Q: The target is recombination protein NinB: MDKQVFVLSSSQVRRNAVLAVMEAGDNMRVEIKPKGRTPAQNAFSHAWYEEISEAFPEDDELGWKCYCKLHHGVPILRAEDEEFRLAYDGTIKGLAYEQKLLAMRVFPVTSRMNVGQLTKYANAVRDDFAARGLLLEVKGA

The starting nanobody, numbered sequentially like the target, is: QVQLVESGGGLVQVGGSLRLSCVVSGSGFSDDHIGWYRQAPGKRREMVADIFPNGRIFYAGSVKGRFTISRDNAKKTSYLQMNNVKPEDTGVYYCRLFDGDYYWGQGTQVTVSS

A: All structures and binding outcomes here are computed predictions, not assay results.

Q: Round one makes p.Phe58Trp and p.Phe98Pro in the binder. Phe58 rests against target Phe56 and Arg132, and Phe98 against target Leu70, His71 and Pro75. Tighter or looser binding?

A: Far looser, as predicted, with no reliable pose. Proline may distort CDR3, or tryptophan may crowd the interface; their effects can't be separated.

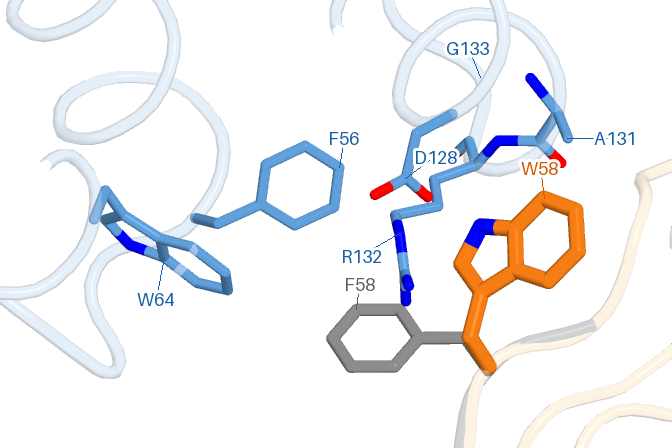
The p.Phe58Trp replacement, overlaid on the earlier pose near target Phe56 and Arg132 (old side chain gray, new orange, target blue). Dashes in these pictures mark polar contacts in a single prediction; the text counts only contacts that most of the models share.

Q: Binder Asn54 grazes target Glu98, and binder Arg56 lies against target Glu58. Say whether p.Asn54Ile with p.Arg56His raises predicted binding.

A: It doesn't; it lowers it. Ile54 meets Glu98, but His56 finds no lasting partner. Losing a long, positive side chain beside an acidic loop may be the cost.

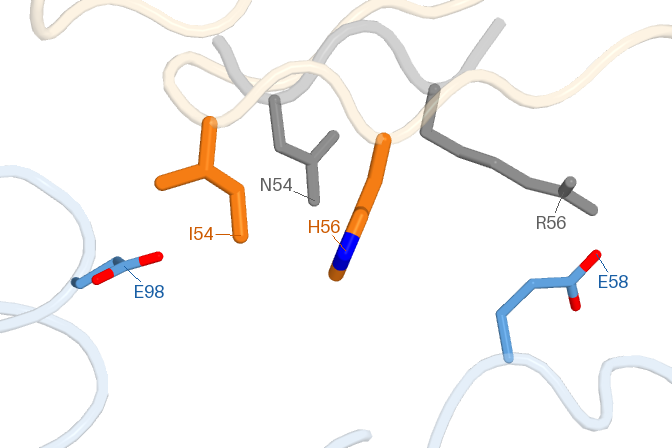
Replacements p.Asn54Ile and p.Arg56His with target Glu58 and Glu98.

Q: Back at Phe58, beside target Phe56 and Arg132, does p.Phe58Met do anything to binding?

A: Yes, it strengthens predicted binding, giving a new working design. Met58 touches target Phe56, Glu58 and Trp64, while binder Arg56 gains a hydrogen bond to Glu58's backbone and a salt bridge to target Asp59. Flexible methionine probably fits better than a rigid ring.

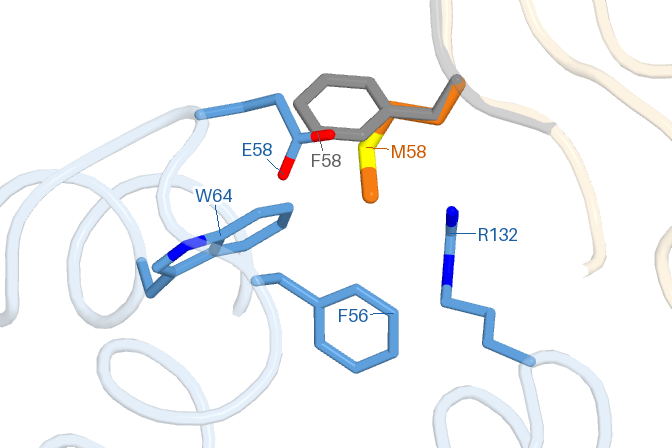
Replacement p.Phe58Met, with the old binder overlaid on the new pose, near target Phe56, Glu58 and Trp64.

Q: Binder Ser30 has no stable target contact. Tighter or looser after p.Ser30Lys?

A: Neither, really, in the prediction. Lysine finds no partner either, so serine stays.

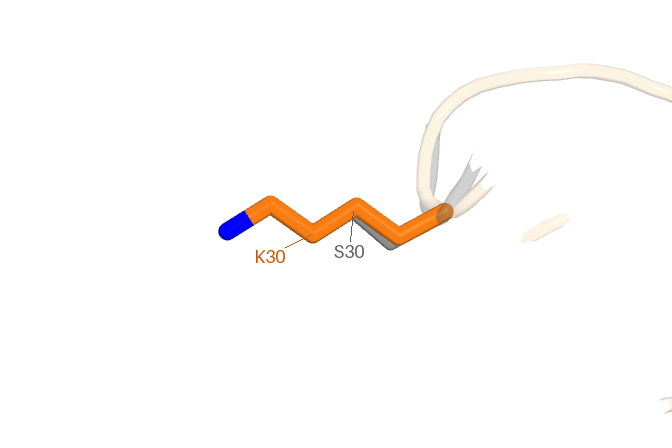
Replacement p.Ser30Lys, with no target residue nearby.

Q: Binder Pro53 leans on target Tyr97. Say whether p.Pro53Gly raises predicted binding.

A: It does, and it joins the working design. Gly53 only brushes Tyr97, but binder Phe52, Asn54 and Tyr102 gain contacts with target Trp64, Tyr97 and His72, respectively. Binder Met47 loses its packing against target Ala131. Glycine's flexibility may let CDR2 settle better.

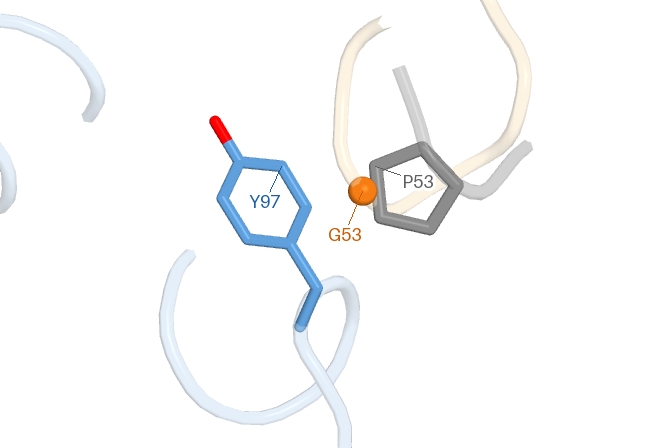
Replacement p.Pro53Gly beside target Tyr97.

Q: Binder Gly100 skims target Pro75 and Arg78, and binder Asp101 forms a salt bridge with that arginine. Does p.Gly100Asp with p.Asp101Ile do anything?

A: Not really; the pair is predicted neutral and isn't kept. Asp100 hydrogen-bonds to target Tyr88 and pairs with target Lys93 and Lys100, while Ile101 trades the Arg78 bridge for contact with Pro75. Gains and losses may cancel.

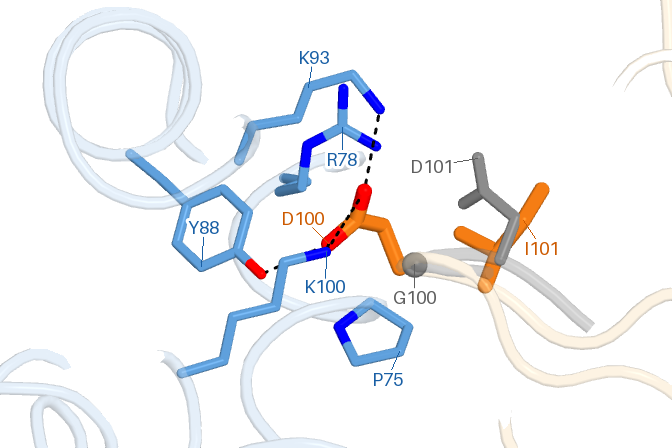
Replacements p.Gly100Asp and p.Asp101Ile with target Pro75, Arg78, Tyr88, Lys93 and Lys100.

Q: Binder Asn54 now touches target Tyr97 and hydrogen-bonds to target Glu98. Tighter or looser after p.Asn54Asp?

A: Neither, as modelled, so asparagine stays. Asp54 keeps the Tyr97 contact without the hydrogen bond, suggesting that bond adds little.

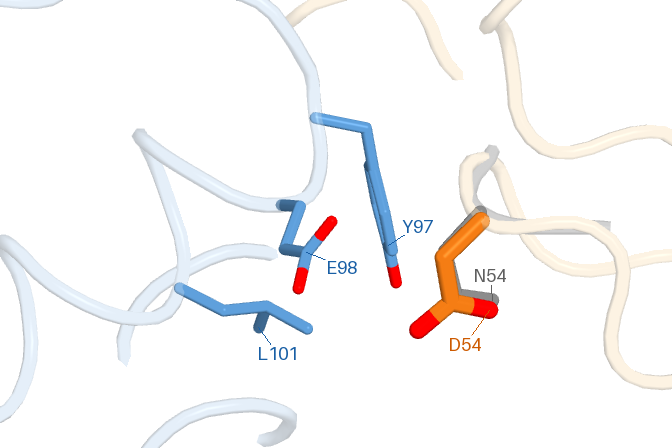
Replacement p.Asn54Asp near target Tyr97 and Glu98.

Q: Binder Asp50 makes a salt bridge with target Arg132. Say whether p.Asp50Phe raises binding.

A: It doesn't; predicted binding falls sharply. Phe50 hardly reaches target Tyr67 and Arg132. The likely cause is that the arginine loses its charge partner.

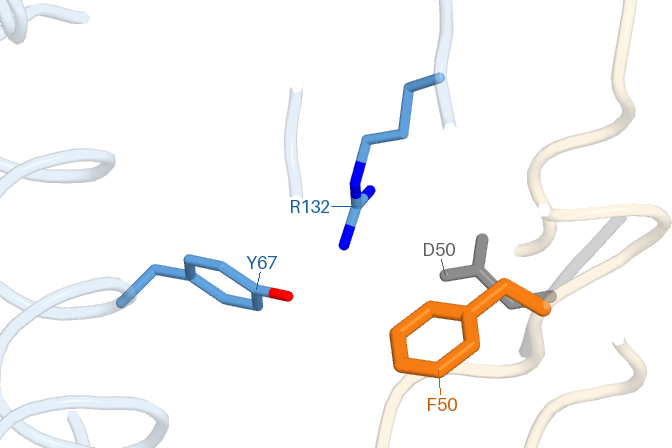
Replacement p.Asp50Phe near target Tyr67 and Arg132.

Q: Binder His33 sits against target His71. Does p.His33Thr do anything at all?

A: Not really; it's computed to be neutral and isn't adopted this round. The smaller threonine still reaches His71, which may suffice, though binder Phe52 loses target Trp64.

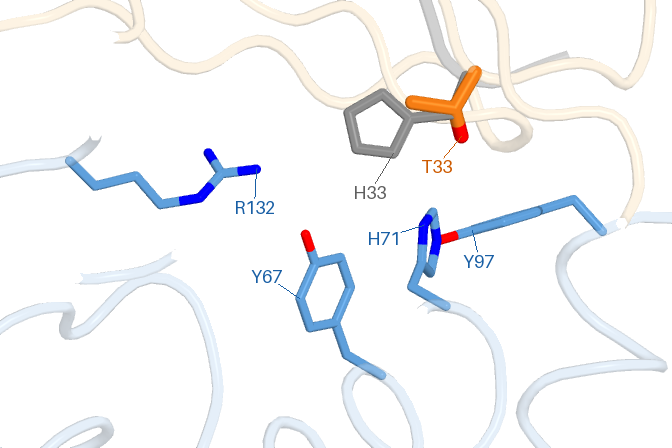
Replacement p.His33Thr near target Tyr67, His71 and Tyr97.

Q: With His33 on target His71 and Gly100 just reaching target Pro75 and Arg78, is binding tighter or looser after p.His33Thr plus p.Gly100Asp?

A: Tighter, by prediction, and both enter the working design. Thr33 keeps His71. Asp100 touches Arg78, hydrogen-bonds to target Tyr88 and forms salt bridges with target Lys93 and Lys100. An acid plausibly suits this basic patch, and threonine alone is neutral, but Asp100 is never tried alone, so the two may cooperate.

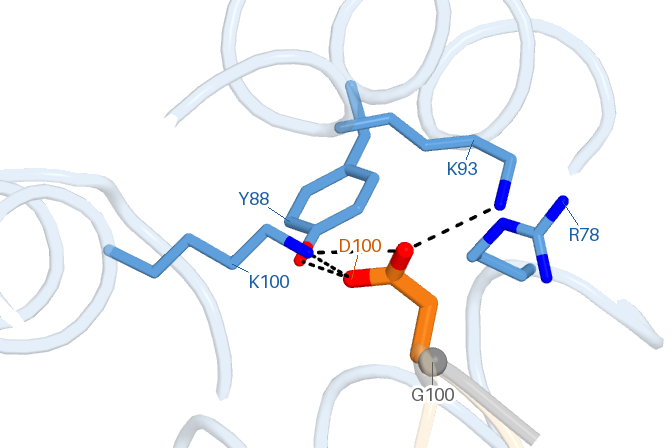
Replacement p.Gly100Asp among target Arg78, Tyr88, Lys93 and Lys100.

Q: Binder Arg96 lies near the like-charged target Arg132, and binder Phe98 contacts target Leu70 and His71. Say whether p.Arg96Asn with p.Phe98Trp raises binding.

A: It doesn't; predicted binding is flat, and neither is kept. Asn96 removes the like-charge encounter. Trp98 retains both contacts, adding target Tyr97 and a hydrogen bond to His71's backbone. The contacts don't explain why nothing improves.

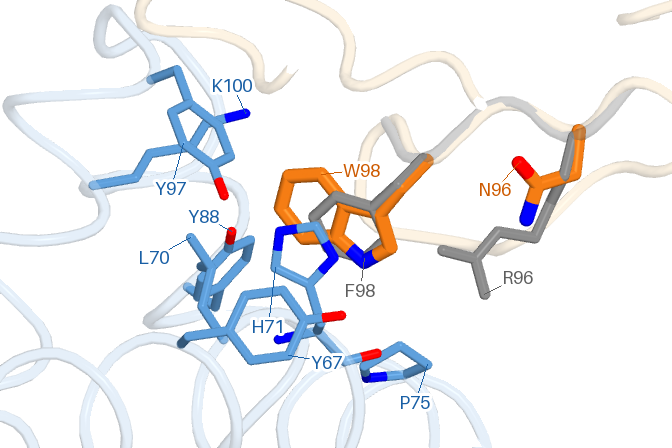
Replacements p.Phe98Trp and p.Arg96Asn with target Leu70, His71 and Tyr97.

Q: Binder Asp31 touches target Ala96, while binder Arg56 meets target Glu58 and pairs with Asp59. Does p.Asp31Gly with p.Arg56Lys do anything?

A: Not really; expected binding holds level, and the working design stands. Gly31 grazes target Tyr97, and Lys56 hydrogen-bonds to Glu58's backbone. The Asp59 bridge seems dispensable while that loop stays engaged.

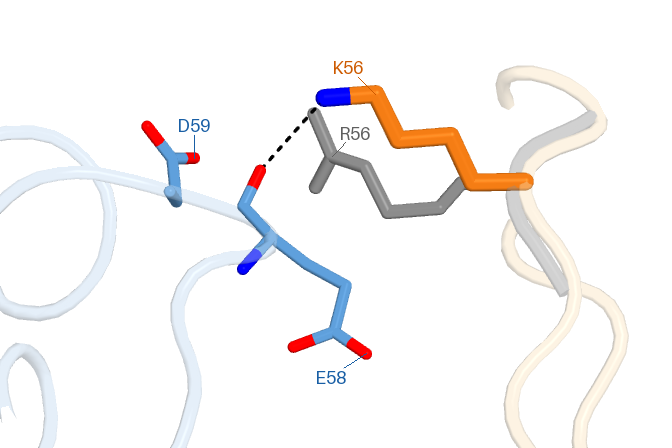
Replacement p.Arg56Lys beside target Glu58 and Asp59.

Q: Binder Phe52 rests on target Tyr67. Tighter or looser after p.Phe52Ile?

A: Looser, in the prediction. Ile52 contacts target Tyr97 instead, while binder Asp31 and Met58 lose target Ala96 and Glu58, respectively. The aromatic contact may help seat the surrounding loops.

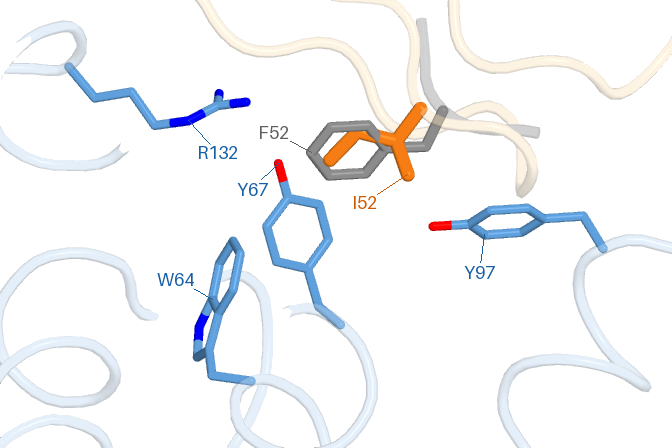
Replacement p.Phe52Ile near target Tyr67 and Tyr97.

Q: Binder Phe98 lies against target Leu70 and His71, and binder Asp101 now only brushes target Pro75 and Arg78. Say whether p.Phe98Leu with p.Asp101Gly raises binding.

A: It doesn't; it greatly lowers predicted binding. Leu98 keeps only His71, Gly101 skims Pro75, and His71 loses both its contact with binder Thr33 and its hydrogen bond with binder Tyr102. The missing ring, a floppier CDR3, or both could be responsible.

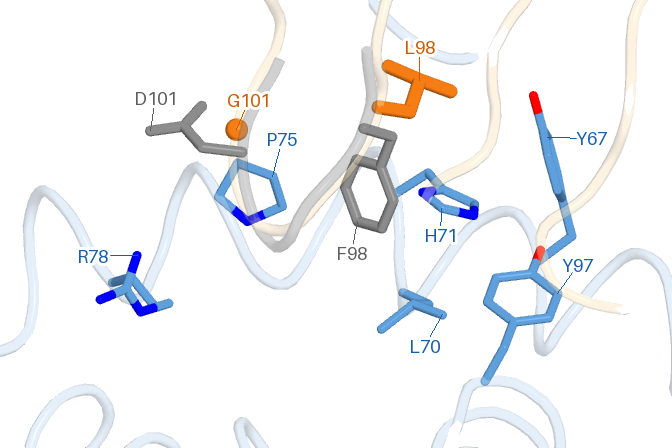
Replacements p.Phe98Leu and p.Asp101Gly with target Leu70, His71, Pro75 and Arg78.

Q: Binder Tyr102 touches target His71 and His72, hydrogen-bonding to the former. Does p.Tyr102Ile do anything to binding?

A: Not really; it's predicted neutral, so tyrosine stays. Ile102 meets target Pro75, and binder Phe98 picks up target Pro75 and Tyr97, perhaps offsetting the lost bond.

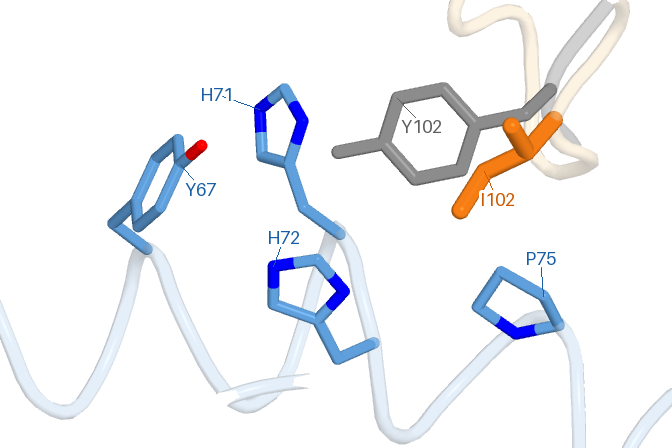
Replacement p.Tyr102Ile near target His71, His72 and Pro75.

Q: Which design is best overall?

A: The one carrying p.His33Thr, p.Pro53Gly, p.Phe58Met and p.Gly100Asp. It has a confidently modelled interface and is predicted to bind far better than the start.

Its sequence is: QVQLVESGGGLVQVGGSLRLSCVVSGSGFSDDTIGWYRQAPGKRREMVADIFGNGRIMYAGSVKGRFTISRDNAKKTSYLQMNNVKPEDTGVYYCRLFDDDYYWGQGTQVTVSS

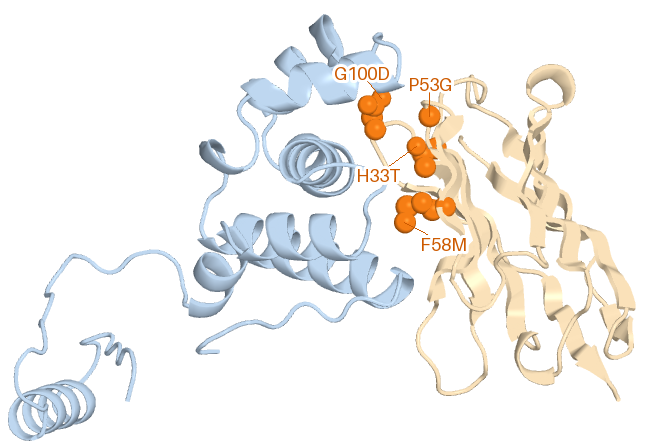
The final complex, with NinB pale blue, the binder pale orange and the replaced side chains as orange spheres.

Q: What does this target want from a binder?

A: The predictions favor acids facing NinB's basic residues: binder Asp50 for target Arg132, and binder Asp100, alongside Thr33, for target Lys93 and Lys100. They favor aromatic rings at binder position 52, against target Tyr67, and 98, against target Leu70 and His71. In CDR2 they prefer glycine at 53, methionine at 58 and probably a long, positive side chain at 56.

They disfavor phenylalanine at 50 and isoleucine at 52. Removing the ring at 98 or putting histidine at 56 also looks risky, though that evidence comes only from paired replacements.